# Mutating a minibinder against a bacterial DUF2237 protein

The target is a bacterial DUF2237 domain-containing protein.

Target sequence: MPEGDAGNHSVCAIVTEAFLNYSLTRGNDLITPNPMYQFEGLKPGDKWCLCAIRWREALYMEVAPKIDLEATNEAALSIIGLETLTEYSHKN

Starting binder: MTELEIVKRMREYARKYKFGSVLLLLSLPENKYRKIVQAMMKVAGINPELAEGMTSDQLIDMAQIVIMKLVKSEKEAEEFFSKLEKEVQ

A model of the two together, with the target as the first chain:
């Protein structure tokens, strides 16, 4: 059981259209509404904390969204280097 | 750390950032943050029984759905956390 994957929502990002569409192709559907849970789907500009591995995959495909570094968990450092996280930090 | 103490820390953190506060739940064992997520759903008007079959990932996603609705209003966020504190007492 990959219980480590279960809790690794460690990268808090400001999602983009490119990222959302890419995520859908990778089986992480963040767009489709689910009324049972009052989930309307994410839109570009929405804020969402991601599994660090999924963010890193988007980075390799050049569609990684900017992140809120202050909200991002230090656990992400085991998967993504600090220099990279800092490079993608969203400027207010 | 009790459920109330974590909720109070989430409230304080949310005043600054709002959506990242969900990550504070990860400092607790799953059985404890499952109860908090169920309370969050109840306060938000979502049937908390839907959480009974959720995995850990689904619980954190559910918490994010609730928090995402609060990002639009500081007043709504404060009202939500006030009710949540009462619910977990």
């Amino acid at each position: 059981m990959p219980e480590g994957d279960a809790g690794n929502h460690s990268v808090c990002a400001i999602v983009t259209e490119a990222f959302l569409n890419y995520s859908l192709t990778r089986g992480n559907d963040l767009i489709t509404p689910n009324p049972m849970y009052q989930f309307e789907g994410l839109k570009p500009g929405d804020k969402w904390c991601l599994c660090a591995i999924r963010w890193r995959e988007a980075l390799y495909m050049e569609v990684a969204p900017k992140i809120d570094l202050e909200a991002t968990n230090e656990a992400a450092l085991s998967i993504i280097g600090l220099e990279t996280l800092t490079e993608y930090s969203h400027k207010n | 750390m009790t459920e109330l103490e974590i909720v109070k820390r989430m409230r304080e953190y949310a005043r600054k950032y709002k959506f990242g506060s969900v990550l504070l739940l990860l400092s607790l064992p799953e059985n404890k943050y499952r109860k908090i997520v169920q309370a969050m759903m109840k306060v938000a008007g979502i049937n908390p029984e839907l959480a009974e079959g959720m995995t850990s990932d689904q619980l954190i996603d559910m918490a994010q759905i609730v928090i995402m609705k609060l990002v639009k209003s500081e007043k709504e966020a404060e009202e939500f956390f006030s009710k949540l504190e009462k619910e977990v007492q």

Every structure and change in binding described here comes from a computer model's assessment of each variant, and none is measured.

## Trial 1: L50R + D61G

Q: The starting binder is our first template, the design to beat. Its loop residue Leu50 rests on target Met36 and Tyr37, while Asp61 in helix 4 hydrogen-bonds to target His9 and touches Trp48. What do arginine and glycine do here?

A: They are predicted to impair binding severely, and the model cannot place the binder with confidence. A charge on a nonpolar patch or a flexible glycine within a helix could each be responsible.

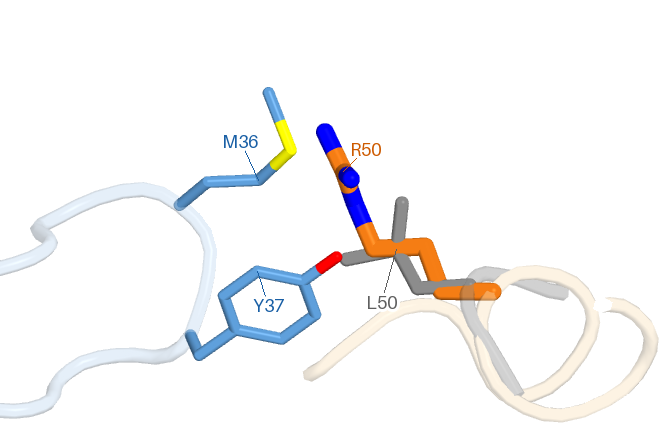
L50R laid onto the earlier pose, with the old side chain gray, the new one orange, and target Met36 and Tyr37 blue. In every panel, a dashed line is a polar contact in that particular model; a bond that most other predictions lack is treated as absent in the text.

## Trial 2: D57L + M68Q

Q: In binder helix 4, Asp57 touches target His9, and Met68 touches target Leu42. What if the first becomes nonpolar and the second polar?

A: Predicted binding is essentially unchanged, so the template stays. Leu57 meets target Met1, and Gln68 hydrogen-bonds to the backbone of target Lys47. The new contacts may simply offset the old.

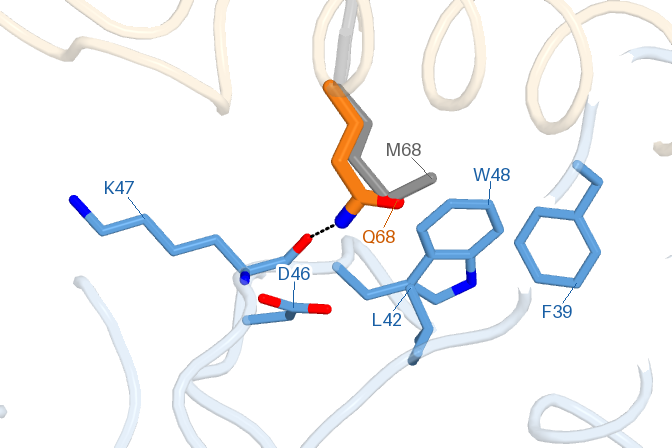
M68Q with target Leu42, Asp46 and Lys47.

## Trial 3: Y17R + S27E

Q: Binder Tyr17, in a loop, grazes target Glu70, and Ser27 in helix 2 has no stable partner. Does adding charges here matter?

A: The modelled interface improves, and both mutations enter the template. Neither new side chain holds a steady contact, though binder Phe19 now reaches target Ala13. Arg17 might be drawn to nearby target Asp68 and Glu70, but the contacts do not explain the gain.

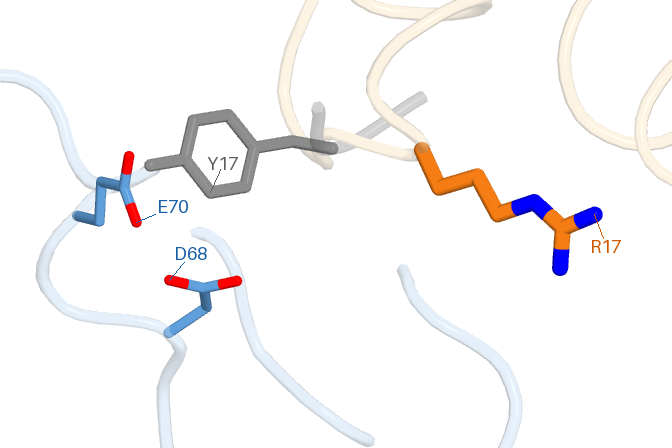
Y17R with target Asp68 and Glu70.

## Trial 4: L50M + I65V

Q: Binder Leu50 lies against target Met36 and Tyr37, and Ile65 in helix 4 against target Phe39 and Trp48. How do two conservative swaps fare?

A: The variant is less likely to bind, by the model. Met50 keeps the same partners, but Val65 no longer reaches target Trp48. The shorter side chain is the likelier culprit, though it is not tested alone.

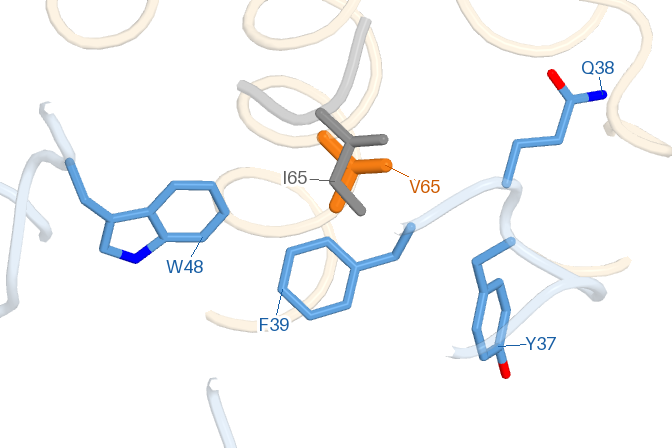
I65V with target Phe39 and Trp48.

## Trial 5: I60L + I65A

Q: Ile60 in binder helix 4 touches target His9. What happens if it becomes leucine while Ile65, on target Phe39 and Trp48, shrinks to alanine?

A: The pair is predicted to weaken binding. The binder shifts, Leu60 only brushes target His9, and Ala65 trades target Trp48 for Tyr37. Helix 2 gains hydrogen bonds, but these apparently do not repay the lost packing, which includes some by binder Phe19.

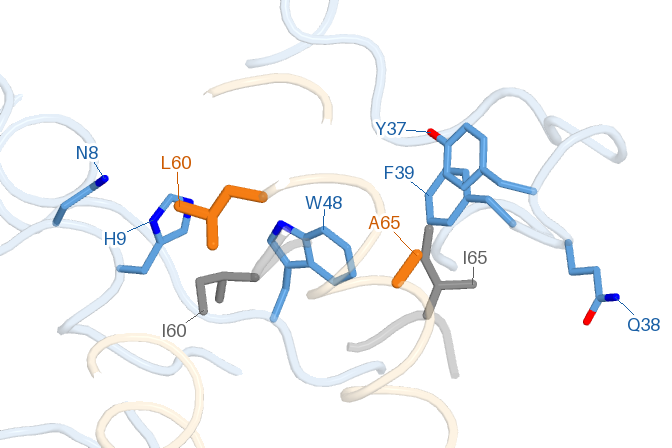
I60L + I65A with target His9, Tyr37, Phe39 and Trp48.

## Trial 6: F19S + I65Y

Q: Phe19 in binder helix 2 nestles among target residues including Cys12, Lys47, Trp48 and Cys49, while Ile65 meets target Phe39 and Trp48. What if we remove one ring and add another?

A: The modelled interface deteriorates sharply. Tyr65 keeps those partners and hydrogen-bonds to the backbone of target Gln38 and Glu40, but Ser19 hardly reaches the target. Emptying the space that phenylalanine filled probably outweighs the new bonds.

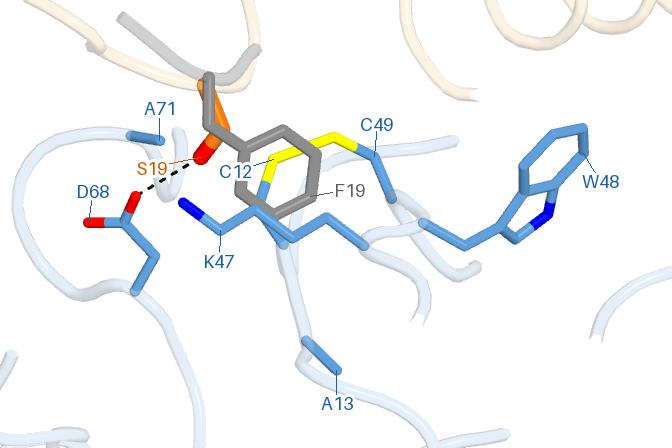
F19S with target Cys12, Lys47, Trp48 and Cys49.

## Trial 7: R17E

Q: The binder's loop residue Arg17 has no lasting contact with the target. What does reversing its charge do?

A: It is predicted to impair binding. Glu17 forms a salt bridge with target Lys47 and touches Ala71, but also sits near the target's negative Asp68. Repulsion may cost more than the bridge earns, so a charge needs judging against all its neighbours.

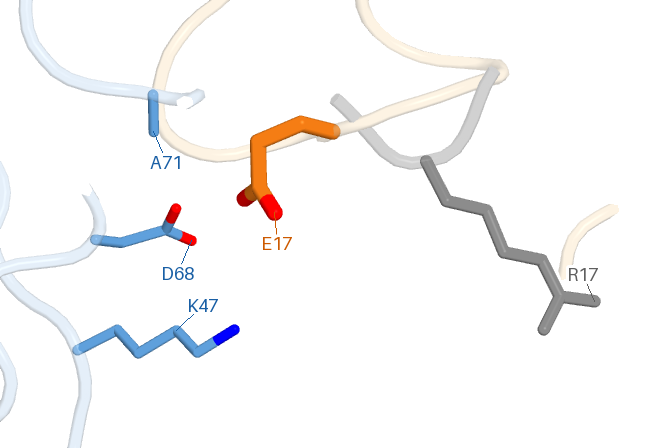
R17E with target Lys47, Asp68 and Ala71, the old binder laid onto the new pose.

## Trial 8: L23F + D61Y

Q: Leu23 in binder helix 2 touches target His9, Ser10, Cys12 and Cys49. Binder Asp61 hydrogen-bonds to target His9 and touches Trp48. What if both become aromatic?

A: This is predicted to strengthen binding greatly, and the variant becomes the template. Phe23 rests on target Cys49, and Tyr61 joins target Tyr37, Phe39 and Trp48, a cluster that plausibly suits a ring better than a carboxylate. The binder shifts: its Phe19 loses contacts, while its Gly20 and Ser21 hydrogen-bond to target Ala71 and Asn73, respectively. The credit belongs to the pair.

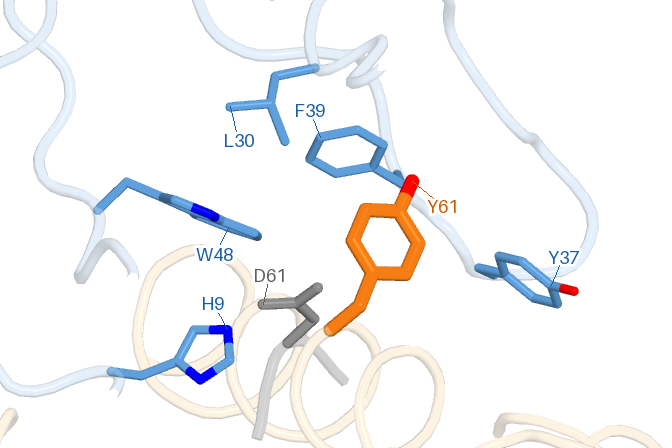
D61Y with target His9, Tyr37, Phe39 and Trp48.

## Trial 9: D57F

Q: Binder Asp57 now only skims target Asp5, Gly7 and His9. What does another ring in helix 4 bring?

A: By the model, this variant is far less likely to bind. Phe57 finds target Pro2 and Glu3, but the hydrogen bonds from binder Gly20 and Ser21 disappear. Leucine was tolerated in an earlier pair, so the trouble may be the ring's bulk in this pose.

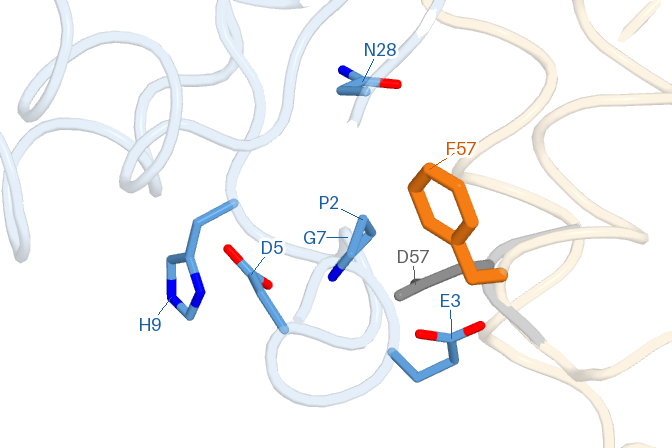
D57F with target Pro2, Glu3, Asp5 and His9.

## Trial 10: S82D

Q: Ser82 in binder helix 5 makes no regular contact with the target. Does aspartate change anything?

A: It is predicted to improve binding and joins the template. Asp82 has no target partner either, yet binder Met54 now touches target Met1, and binder Asp57 meets target Pro2 and hydrogen-bonds to the backbone of Ala6. The contacts do not reveal how a distant mutation brings this about.

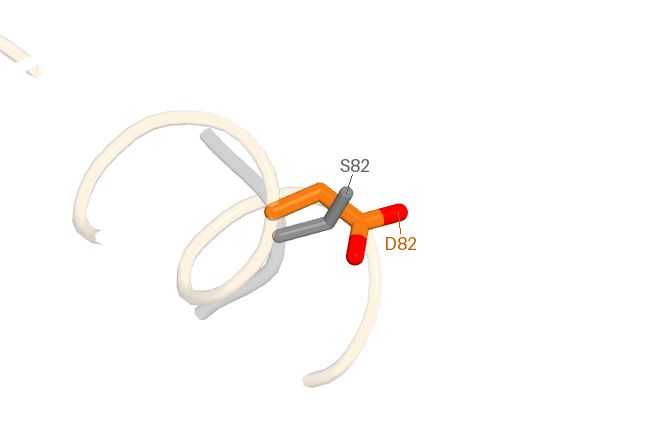
S82D, with no target residue near enough to draw.

## Trial 11: F23Q + Q58R

Q: Binder Phe23 sits on target Cys49. Gln58 in helix 4 touches target Met1 and Pro2, hydrogen-bonding to the latter's backbone. How do glutamine and arginine compare?

A: The modelled interface deteriorates badly. Gln23 hydrogen-bonds to target His9 and Asn73, and Arg58 to target Tyr37, but the binder moves and its Gly20 and Ser21 lose their bonds. The new polar contacts seem a poor trade for the earlier fit.

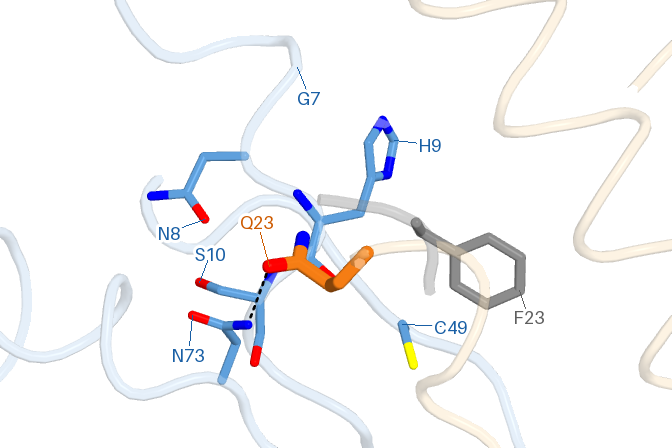
F23Q with target His9, Ser10, Cys49 and Asn73.

## Trial 12: L24H + Y61Q

Q: Leu24 in binder helix 2 touches target Asn73, and Tyr61 is surrounded by target Met1, Pro2, Leu30, Tyr37, Phe39 and Trp48. What if both become more polar?

A: Binding is predicted to weaken greatly. His24 keeps target Asn73 and adds Ala75, whereas Gln61 makes only glancing contacts. Losing the ring from a largely nonpolar pocket is the likelier cause.

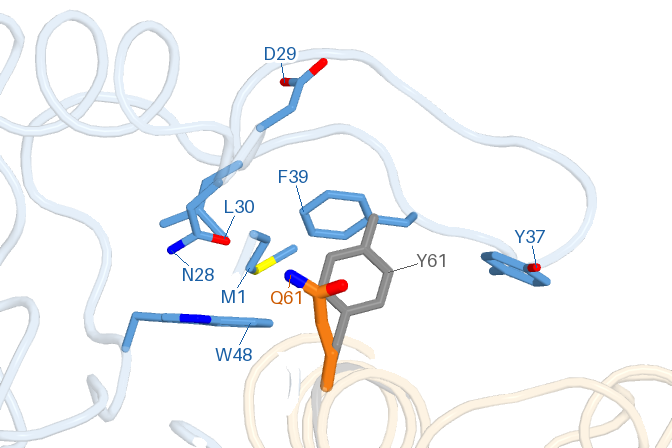
Y61Q with target Met1, Leu30, Tyr37, Phe39 and Trp48.

## Trial 13: A44S + L70P

Q: Ala44 in binder helix 3 grazes target Gln38, and Leu70 in helix 4 leans on it. What follows from serine and proline?

A: The model makes binding much less likely. Ser44 still grazes target Gln38, Pro70 loses it, and binder Gly20 and Ser21 lose their hydrogen bonds. Proline lacks the backbone NH that a helix uses, so it may distort helix 4.

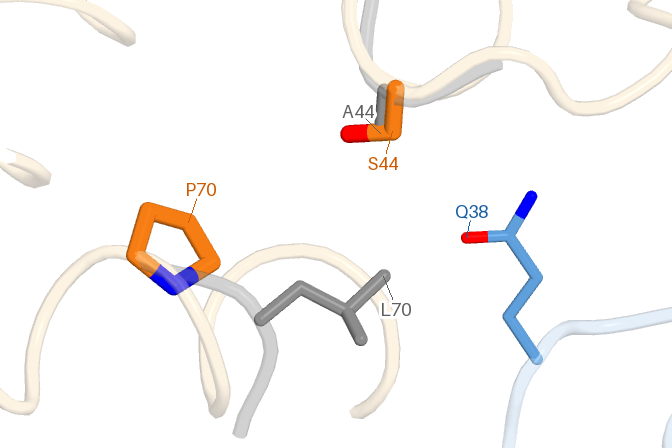
A44S + L70P with target Gln38.

## Trial 14: E27D + I60W

Q: Binder Glu27 now lies along target Gly7, Asn8 and His9, hydrogen-bonding to that backbone and to the histidine, which binder Ile60 also touches. What if we shorten one and enlarge the other?

A: Together they are predicted to impair binding heavily. Asp27 retains only target Gly7, and Trp60 leaves target His9 to brush Cys49. Aspartate probably lacks the reach despite its matching charge, and tryptophan may not fit.

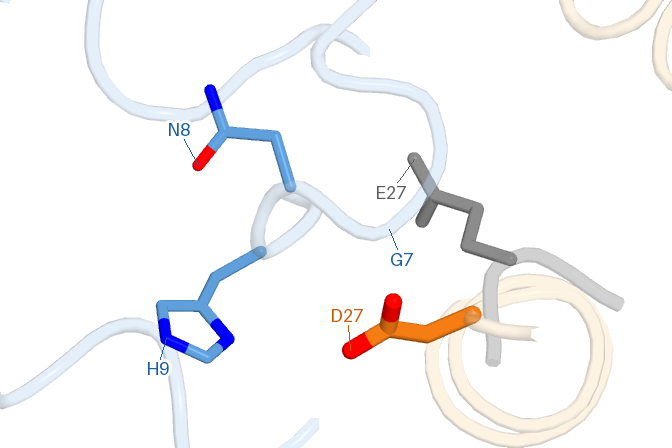
E27D with target Gly7, Asn8 and His9.

## Trial 15: I46A

Q: Ile46, in a binder loop, lies against target Tyr37 and Gln38. What happens when it is trimmed to alanine?

A: This mutation alone is predicted to weaken binding greatly. Ala46 loses target Tyr37 and scarcely reaches Gln38, and other contacts with target Met1 and Pro2 vanish. The larger nonpolar side chain seems to brace this side of the interface.

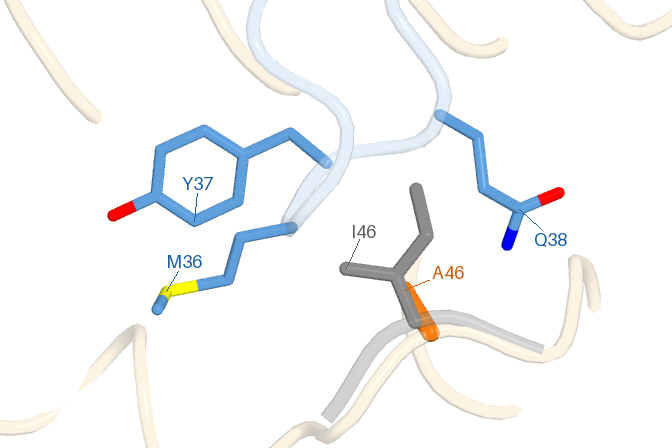
I46A with target Met36, Tyr37 and Gln38.

## Trial 16: K18S + M62W

Q: The binder's loop residue Lys18 skims target Glu70 and Ala71, and Met62 in helix 4 rests on target Tyr37. How do serine and tryptophan fare?

A: The variant is far less likely to bind, by the model, which finds no reliable placement for it. Tryptophan may crowd target Tyr37, or the lysine's charge may be missed, but there are no dependable contacts to check.

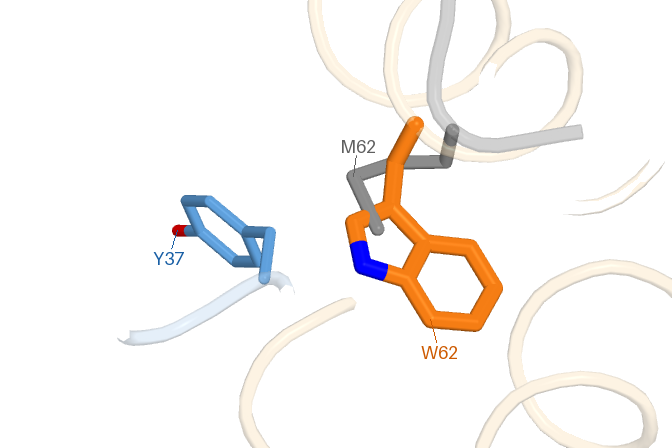
M62W with target Tyr37.

## Trial 17: E27Q + D57E

Q: Binder Glu27 hydrogen-bonds to target Asn8 and His9. Binder Asp57 bonds to the backbone of target Ala6 and Gly7, close to Asp5. What if one loses its charge and the other grows by a carbon?

A: The modelled interface deteriorates. Gln27 still hydrogen-bonds to the same target loop, but Glu57 loses the backbone bonds while staying near target Asp5. It plausibly keeps the repulsion without the compensation.

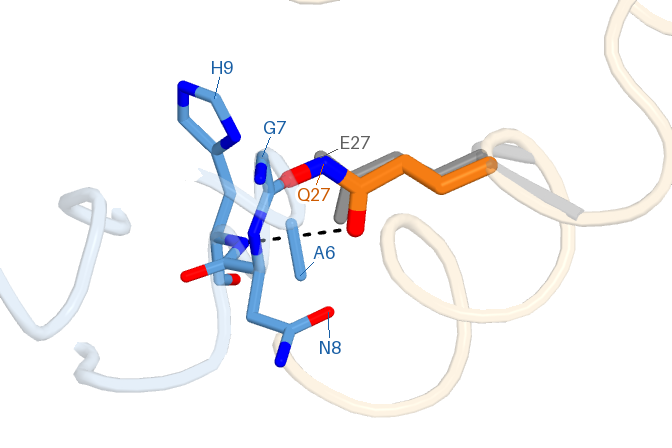
E27Q with target Ala6, Gly7, Asn8 and His9.

## Trial 18: G20L

Q: Gly20 in binder helix 2 shares a backbone-to-backbone hydrogen bond with target Ala71. What does giving it a side chain do?

A: Leucine is predicted to impair binding severely. The binder shifts, the bond disappears, and Leu20 only brushes target Cys49. Binder Ser21 and Leu24 also lose target Asn73. Glycine probably allows a closeness between the backbones that leucine blocks.

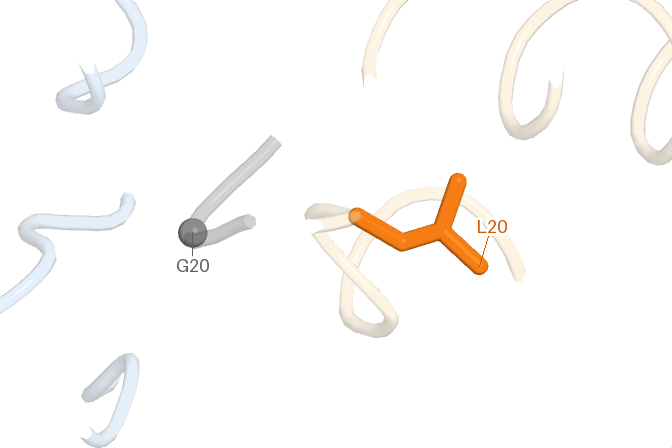
G20L, the old binder laid onto the new pose, with no target residue near enough to draw.

## Trial 19: S21D + I60M

Q: Ser21 in binder helix 2 hydrogen-bonds to target Asn73, and Ile60 touches target His9. What comes of aspartate and methionine?

A: Binding is predicted to weaken sharply. Asp21 bonds to target Asn73 and the backbone of Ser10, but the pose shifts, binder Gly20 and Phe23 lose their partners, and Met60 holds no steady contact. Satisfying the aspartate may pull helix 2 out of place, though methionine could also contribute.

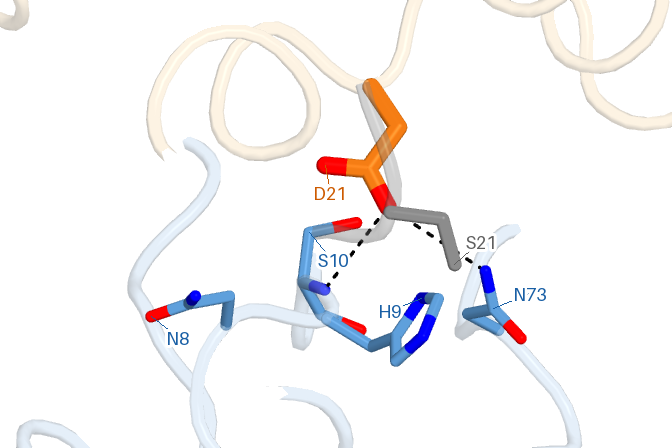
S21D with target Ser10 and Asn73, the old binder laid onto the new pose.

## The final design: Y17R + L23F + S27E + D61Y + S82D

The best design is the template from trial 10. By the model, it is far more likely to bind than the starting binder, and its interface is predicted with confidence.

Final binder: MTELEIVKRMREYARKRKFGSVFLLLELPENKYRKIVQAMMKVAGINPELAEGMTSDQLIYMAQIVIMKLVKSEKEAEEFFDKLEKEVQ

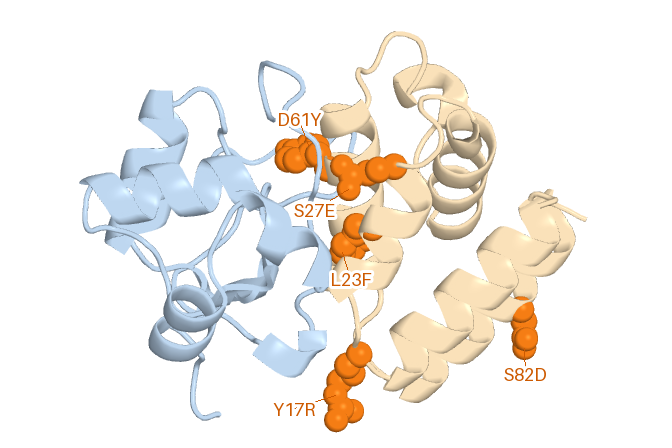
The final complex, with the target pale blue, the binder pale orange and the side chains that differ from the start as orange spheres.

## What this target wants from a binder

The predictions favor nonpolar packing around target Tyr37, Phe39 and Trp48: an aromatic ring at binder position 61, supported by Ile46, Leu50, Met62 and Ile65. In helix 2 they favor glycine at 20 for a close approach to target Ala71, serine at 21 for target Asn73, and phenylalanine at 23 over target Cys49. The target's N-terminal loop appears to suit hydrogen-bonding side chains of matching reach, namely binder Glu27, Asp57 and Gln58, with Ile60 against target His9. Binder Arg17 and Asp82 are favored without steady contacts. Many of these preferences rest on paired mutations and remain tentative.

The predictions disfavor bulk at binder position 20, a ring at 57, a negative charge at 17, smaller side chains at 46 and probably 65, and probably proline in helix 4. They also favor preserving the overall fit over adding a hydrogen bond that disturbs it.